# Substitutions in a minibinder for a Planctomycetota DUF3805 domain-containing protein

Target sequence: MPATFEALGLKFLYPDNWKIAERASDEGIEGTTFDLPTGGFFSIERARGLASNDELIENIQAAIAKEYGEVEVDPVEMDDALPGEQTVDFRFYYLDLVIVSRLMIARIDDWKFVIQMQAESRDFEANELVMAAILKQIRG

Starting binder: MKKLGSIDDPKAFAKFIVELQKKRFKFLEDNPEILEAFRKGEIPEVSSLYYNEYFVYYVFYIS

A model of the two together, with the target as the first chain:
């Protein structure tokens, strides 16, 4: 049976085999991370911040590149995107695996949200429609 | 004091993302059977695949 997330001004159903990660003060009150059963994660963060979408993407690309080497960044076209919504995929290698991380940035009410799912490439494909179903519920 | 992962601070947010990645990669390092399954081109948990299909159907067709 699907589980219900109701926080951060959002309400959506998610798979009940996803586990909400333990919160710590240094991880922020304004976000939630879910552990996927296969080792990936799904995260939601929000702020009233001033960082541009490009600035966020550039900083994430730089941080991944510093840690793991070459990273591909590809824009993703989303159906029924909110005004100003932007989605990108990051692809890089680790432990001989292809890792995919999809980052969706959108403004909902007075909050900027960053919603992300990361997994090994085949696991990502297996969860891609799960993410789409969650995003459909968030978009309304 | 800034919160790790806040998008008000894009460098801190990027650091938060890298730390999440490290935790998940440590999971693979600590579970070599899962890592080996991915290397063989397998998804290591069949019941999770079934759950994904049911969940998507539920959201798109039931709710």
């Amino acid at each position: 049976m699907p589980a219900t997330f109701e926080a951060l001004g959002l309400k959506f159903l998610y798979p009940d085999n996803w586990k909400i990660a333990e919160r710590a003060s240094d991880e922020g009150i304004e976000g939630t991370t879910f552990d996927l059963p296969t080792g990936g994660f799904f995260s939601i963060e929000r702020a009233r911040g001033l960082a541009s979408n490009d600035e966020l993407i550039e900083n994430i690309q730089a941080a991944i590149a510093k840690e793991y080497g070459e990273v591909e960044v590809d824009p993703v076209e989303m159906d029924d995107a909110l005004p100003g919504e932007q989605t990108v995929d990051f692809r890089f290698y680790y432990l001989d695996l292809v890792i995919v991380s999809r980052l969706m940035i959108a403004r909902i009410d007075d909050w900027k949200f960053v919603i992300q799912m990361q997994a090994e490439s085949r696991d990502f494909e297996a969860n891609e429609l799960v993410m789409a179903a969650i995003l459909k519920q968030i978009r309304g | 004091m800034k919160k790790l992962g806040s998008i008000d601070d894009p460098k801190a947010f990027a650091k938060f993302i890298v730390e999440l990645q490290k935790k998940r990669f440590k999971f693979l390092e600590d579970n070599p059977e899962i890592l080996e399954a991915f290397r063989k081109g397998e998804i290591p948990e069949v019941s999770s695949l079934y759950y994904n299909e049911y969940f998507v159907y539920y959201v798109f067709y039931i709710s």

The 63-residue binder has three helices. The first lies across the target's strands and the helix bearing I60 and E67, the second meets target L95 and L97, and the third covers target L13, V130 and A133. All structures and binding outcomes here are computed predictions; none comes from an experiment.

Each variant is made from, and compared with, the best design so far, called the template. Substituted positions always belong to the binder.

## I to L at position 7, A to F at position 14

Loop residue I7 touches target R46, A47, L56, K112 and V114, while A14 in helix 1 meets target N59 and I60. How do leucine and phenylalanine fare?

The variant ranks lower. L7 exchanges target L56, K112 and V114 for E45 and L50. F14 adds target L56, but binder P10 loses most of its packing. Crowding is plausible, though neither substitution is isolated.

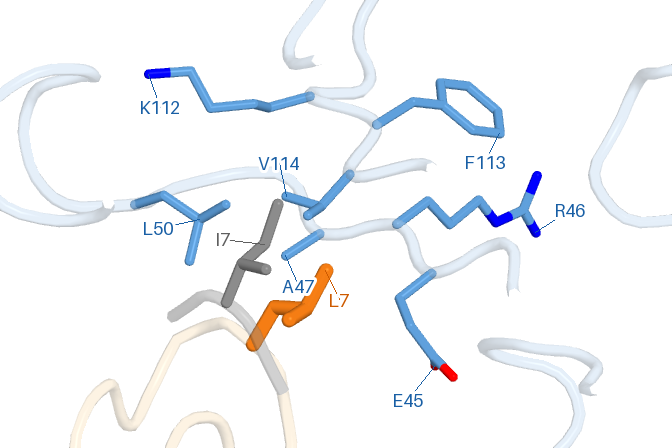
I to L at position 7 near target E45, A47 and V114, with the old side chain gray, the new orange and target residues blue. Throughout, dashed lines are the polar contacts of just the one model drawn; the discussion ignores those that don't recur across predictions.

## R to N at position 24

R24 in helix 1 forms a salt bridge with target D35 and touches target F41. What does a neutral amide do?

The rank barely moves. N24 retains F41 and hydrogen-bonds to the backbone of target G39 and G40, perhaps offsetting the lost bridge.

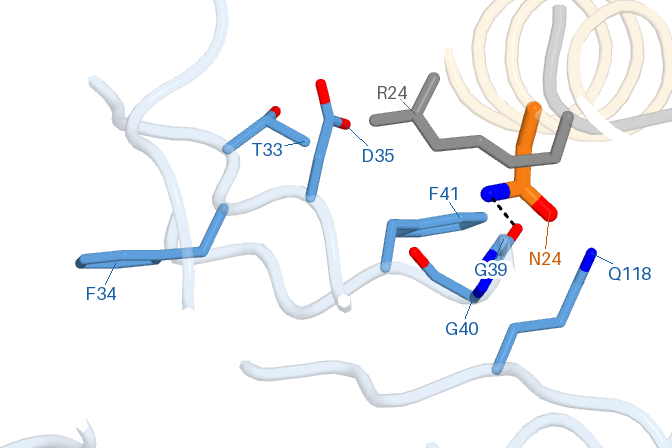
R to N at position 24 beside target D35, G39, G40 and F41.

## K to F at position 3

Loop residue K3 has no lasting target contact. Does a ring here matter?

Predicted affinity is about the same, probably because F3 finds no partner either.

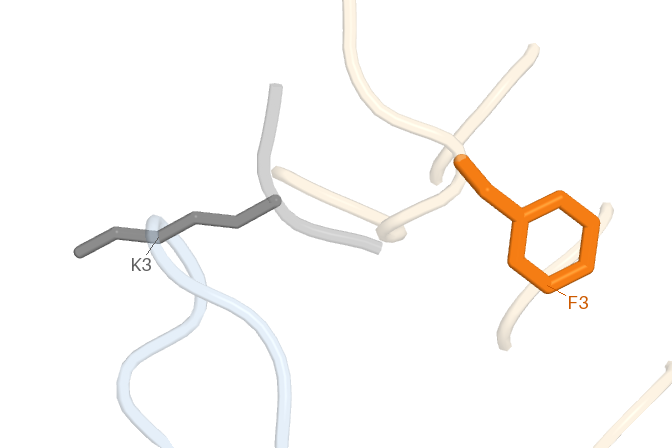
K to F at position 3, with the old binder overlaid on the new pose and no target residue near enough to draw.

## Y to F at position 51, F to L at position 60

In helix 3, Y51 hydrogen-bonds to target D16 and touches N17, while F60 rests on target A133 and K136. What follows from trimming both?

The variant ranks alongside the template. Of those partners, N17 and K136 remain. New packing elsewhere, including binder V59 on target L13, may compensate.

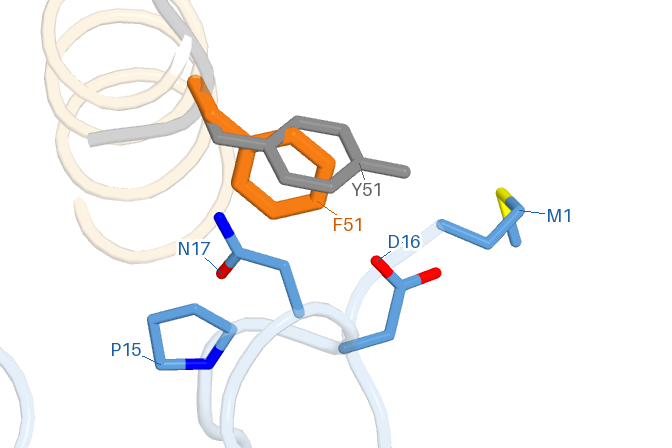
Y to F at position 51 near target D16 and N17.

## I to P at position 7, L to K at position 20

I7 sits by target A47 and V114, and L20 in helix 1 lies on target T33 and F41. How do proline and lysine compare?

Predicted affinity increases, and both enter the template. K20 keeps the packing, hydrogen-bonds to target T33 and S43, and forms a salt bridge with target E45. P7 touches target E45, A47 and V114, and binder D8 gains a hydrogen bond to the target R48 backbone. Charge pairing, a stiffer loop or both could be responsible.

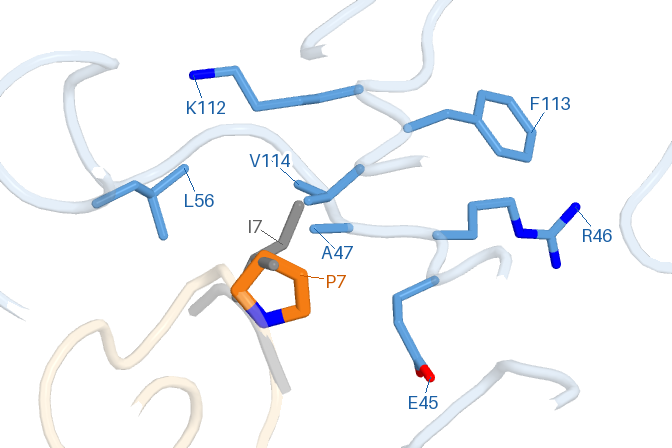
I to P at position 7 near target E45, A47 and V114.

## D to R at position 8

Loop residue D8 hydrogen-bonds to the backbone of target R48, G49 and L50. What does reversing its charge do?

This variant is predicted to bind worse. R8 keeps only the R48 bond, and binder P7 leaves its partners. Aspartate's carboxylate probably suits backbone NH groups in a way arginine cannot.

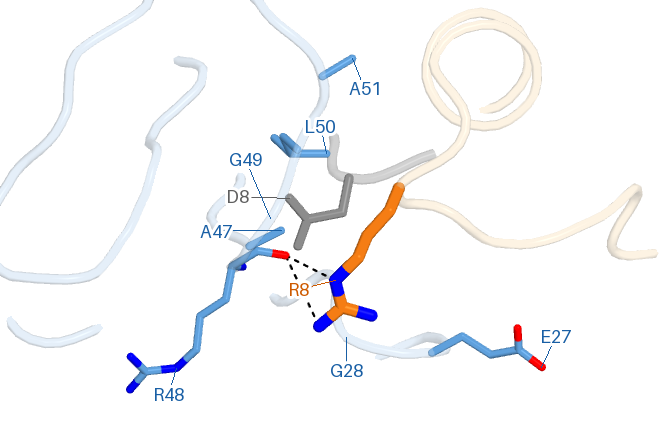
D to R at position 8 beside target R48, G49 and L50.

## D to V at position 8

D8 also packs against target A47, R48 and L50. How does a compact hydrophobic residue do?

It ranks lower. V8 touches only target A47, and binder P7 again shifts. Valine's side chain cannot hydrogen-bond, so both results here suggest that the backbone bonds matter.

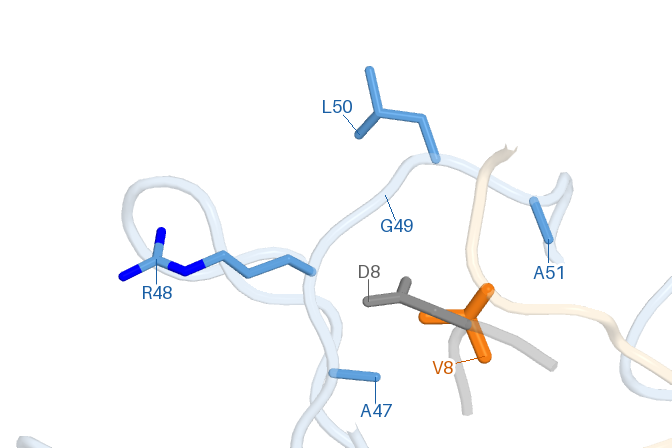
D to V at position 8 beside target A47 through A51.

## S to F at position 63

The binder's terminal S63 grazes target L13. What does a larger side chain bring?

The rank holds steady. F63 packs against target L13 and Q137, but a chain end may be too mobile to profit.

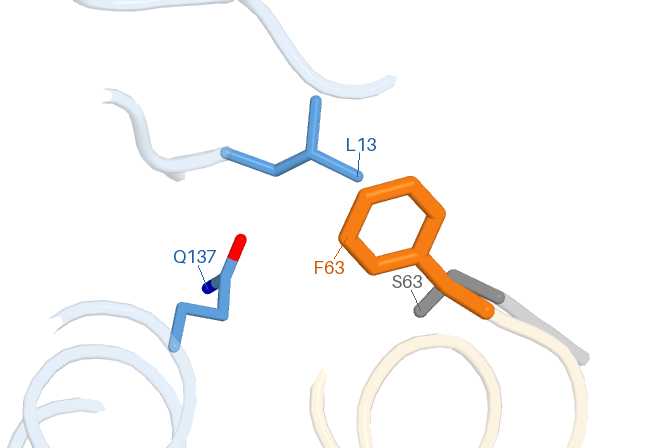
S to F at position 63 with target L13 and Q137.

## F to R at position 38

F38 in helix 2 contacts target T38, L97, E120 and D123. How does arginine fare near these acids?

Predicted binding is little changed. R38 keeps L97, forms a salt bridge with D123 and makes backbone hydrogen bonds with target T38 and R122. Polar gains seem to balance lost packing.

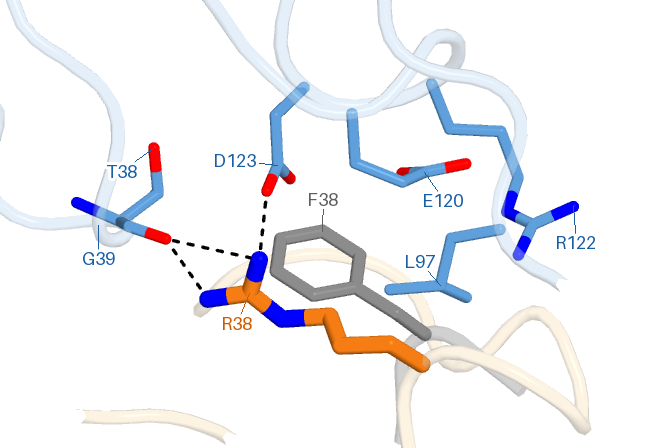
F to R at position 38 among target T38, L97, R122 and D123.

## L to S at position 35

L35 in helix 2 lies against target L95 and L97. What happens with a small polar residue?

Predicted affinity decreases. S35 only brushes L97, probably leaving the hydrophobic pair poorly covered.

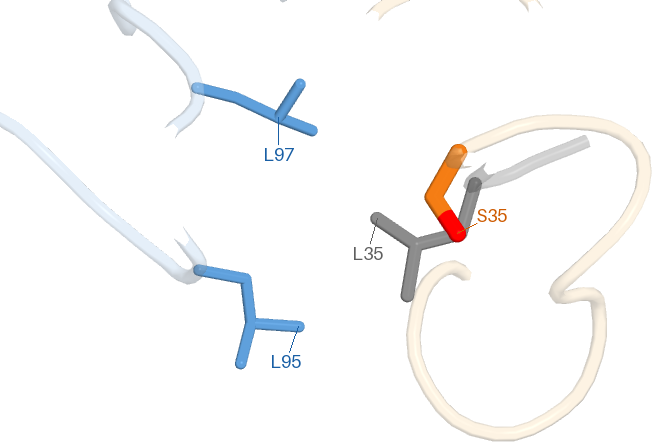
L to S at position 35 facing target L95 and L97.

## P to N at position 10, F to L at position 60

P10 in helix 1 touches target A51, E55, L56 and N59, and F60 meets target A133 and K136. Where does the double substitution rank?

It ranks below the template. N10 hydrogen-bonds to the A51 backbone but loses E55 and N59, and L60 loses A133. Since L60 is tolerated in an earlier pair, N10 is the likelier cause, though it is not tested alone.

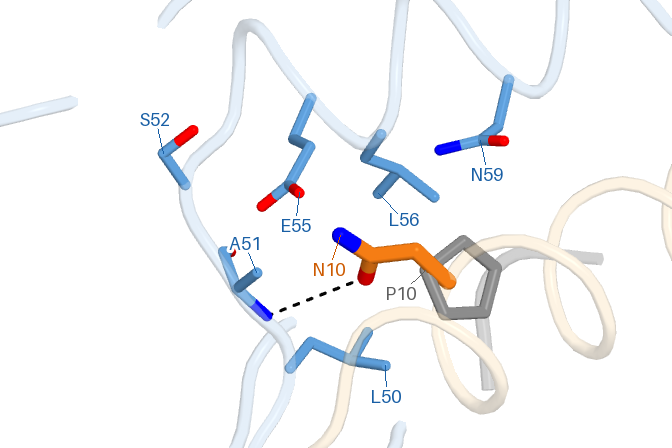
P to N at position 10 near target A51, E55, L56 and N59.

## Q to W at position 21

Q21 in helix 1 contacts target F41 and Y68 and hydrogen-bonds to target Q118. Does tryptophan suit this aromatic neighborhood?

The variant is predicted to bind worse, although W21 keeps those contacts and adds target I64 and F92. Binder I17, R24 and L28 lose contacts, so the bulky ring may disturb the helix's seating.

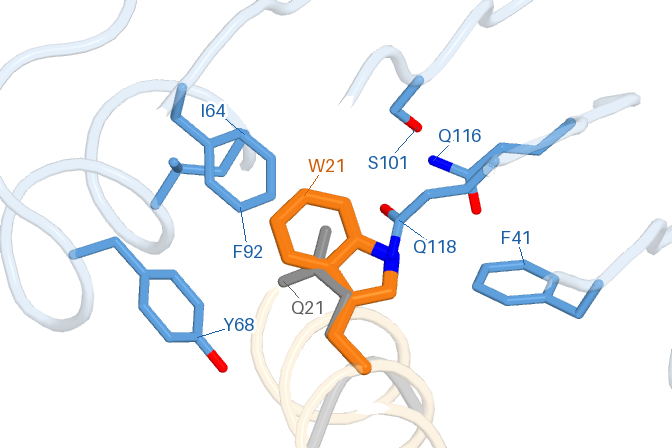
Q to W at position 21 among target F41, Y68, F92 and Q118.

## V to Y at position 18

V18 in helix 1 rests on target A63 and E67. What does tyrosine change?

The ranking stays much the same. Y18 touches only E67, and binder Q21 and K22 lose some packing. The contacts do not explain why this costs so little.

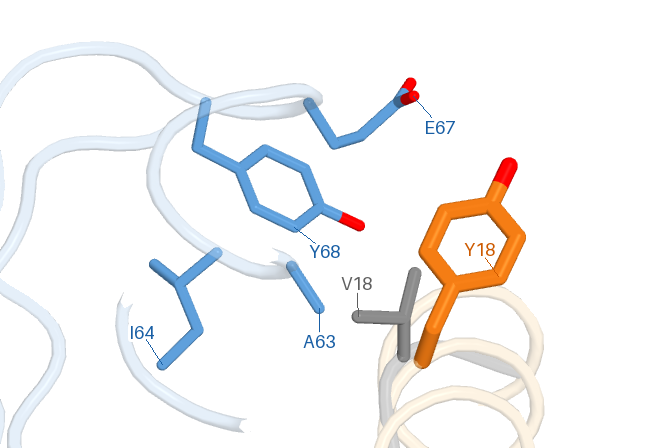
V to Y at position 18 near target A63 and E67.

## F to L at position 25

F25 in helix 1 sits among target Y68, F92, Y94 and I99. How does leucine compare?

The two rank about equally. L25 reaches the same residues, suggesting that hydrophobicity matters more here than aromaticity.

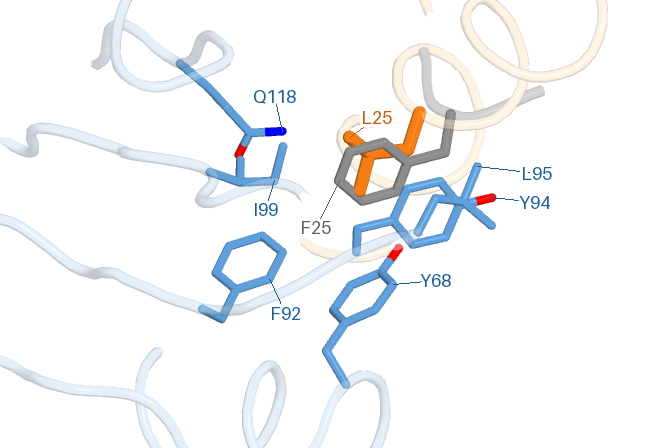
F to L at position 25 among target Y68, F92, Y94 and I99.

## I to V at position 17

I17 in helix 1 contacts target I60 and Q116. What does one carbon fewer do?

The variant ranks higher and becomes the template. V17 touches only I60, while binder R24, F25 and I34 gain contacts with target G39, L95 and T38, respectively. The smaller residue may let the binder settle more closely.

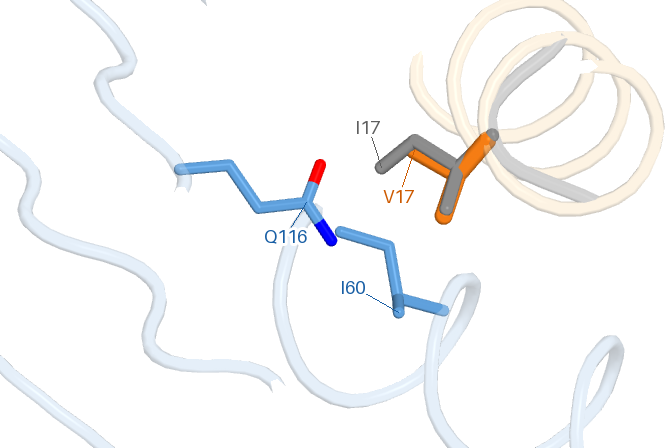
I to V at position 17 with target I60 and Q116.

## I to L at position 43

Loop residue I43 has no consistent target partner. Does its isomer behave differently?

Predicted affinity increases, and L43 is carried forward. It packs against target R122 and D123, and binder L49 gains target A126. Branching farther from the backbone may help it reach this surface.

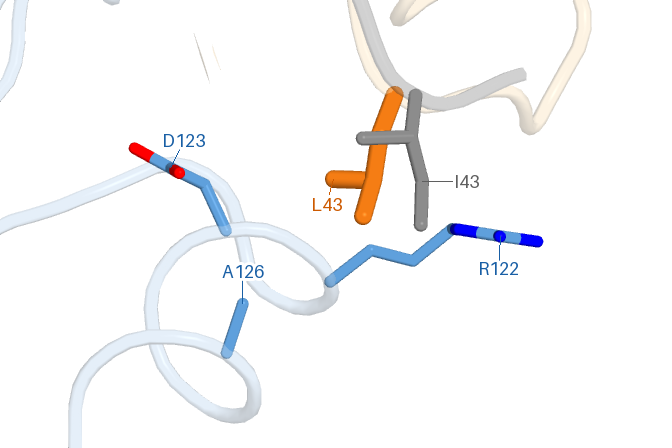
I to L at position 43 near target R122, D123 and A126.

## E to R at position 42

Loop residue E42 only skims target R122. What does the opposite charge do?

The rank is essentially unchanged. R42 makes no persistent contact and probably faces solvent.

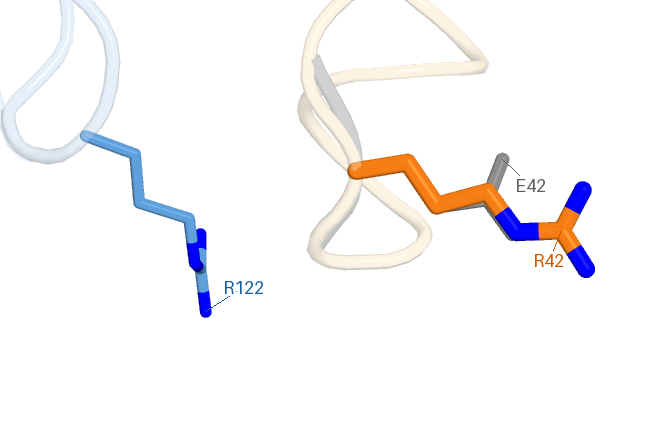
E to R at position 42 near target R122.

## E to K at position 42

The template still has E42 at the fringe of target R122. What about lysine?

Predicted affinity stays level. K42 only grazes R122, suggesting that charge matters little here.

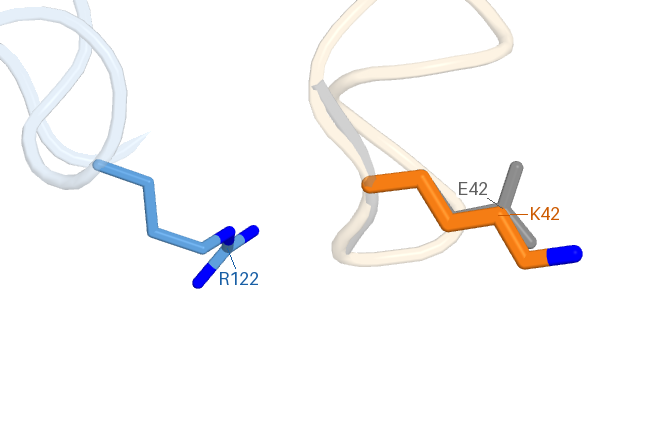
E to K at position 42 near target R122.

## P to A at position 7

P7 now touches target E45, A47, L56 and V114. How does alanine fare?

It ranks about the same, although A7 makes only glancing contacts and binder D8 loses its bond to target R48. New packing by binder F13, F16 and Q21 may compensate.

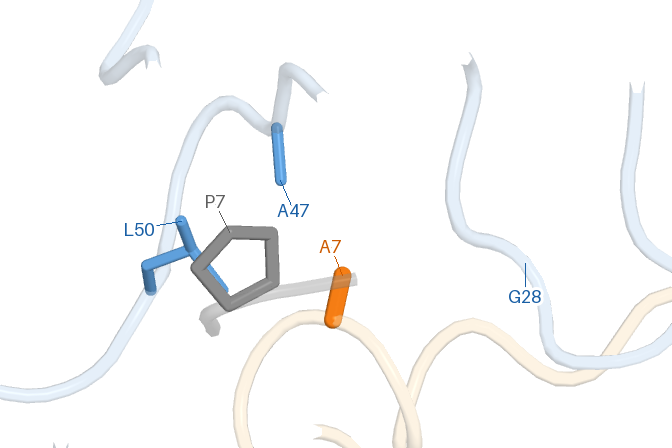
P to A at position 7 near target G28, A47 and L50, with the old binder overlaid on the new pose.

## The best design and what the target wants

The best design carries P7, V17, K20 and L43 and ranks far higher than the start: MKKLGSPDDPKAFAKFVVEKQKKRFKFLEDNPEILEAFRKGELPEVSSLYYNEYFVYYVFYIS

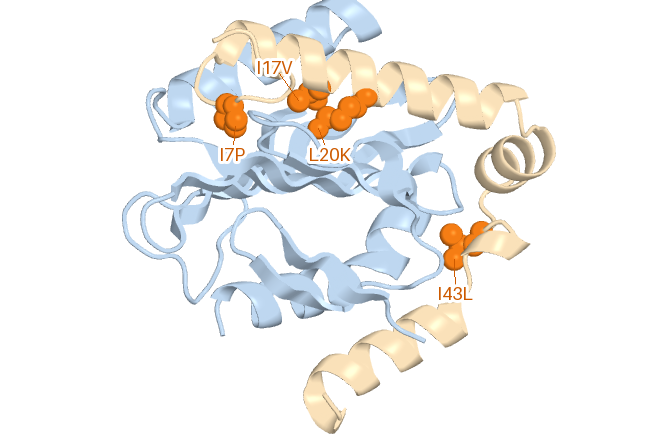
The final complex, with the target pale blue, the binder pale orange and side chains that differ from the start as orange spheres.

The predictions favor aspartate at binder position 8, where it bonds to the target's R48 to L50 backbone, and probably proline at 10. Along helix 1 they favor a small hydrophobic residue at 17, glutamine at 21 facing target Q118, and either phenylalanine or leucine at 25. Lysine at 20 pairs with target E45, though its predicted benefit is seen only together with proline at 7.

Farther along, leucine is favored at 35, covering target L95 and L97, and at 43, against target R122 and D123. Binder F13, N52 and F55 also carry the modelled interface, but no variant tests them.

The predictions argue against arginine or valine at 8, tryptophan at 21, serine at 35, and the combination of leucine at 7 with phenylalanine at 14. Substitutions at the peripheral positions 3, 42 and 63 make little difference. Extra contacts from one side chain do not ensure better predicted binding, so each residue is best judged along with its effect on its neighbors.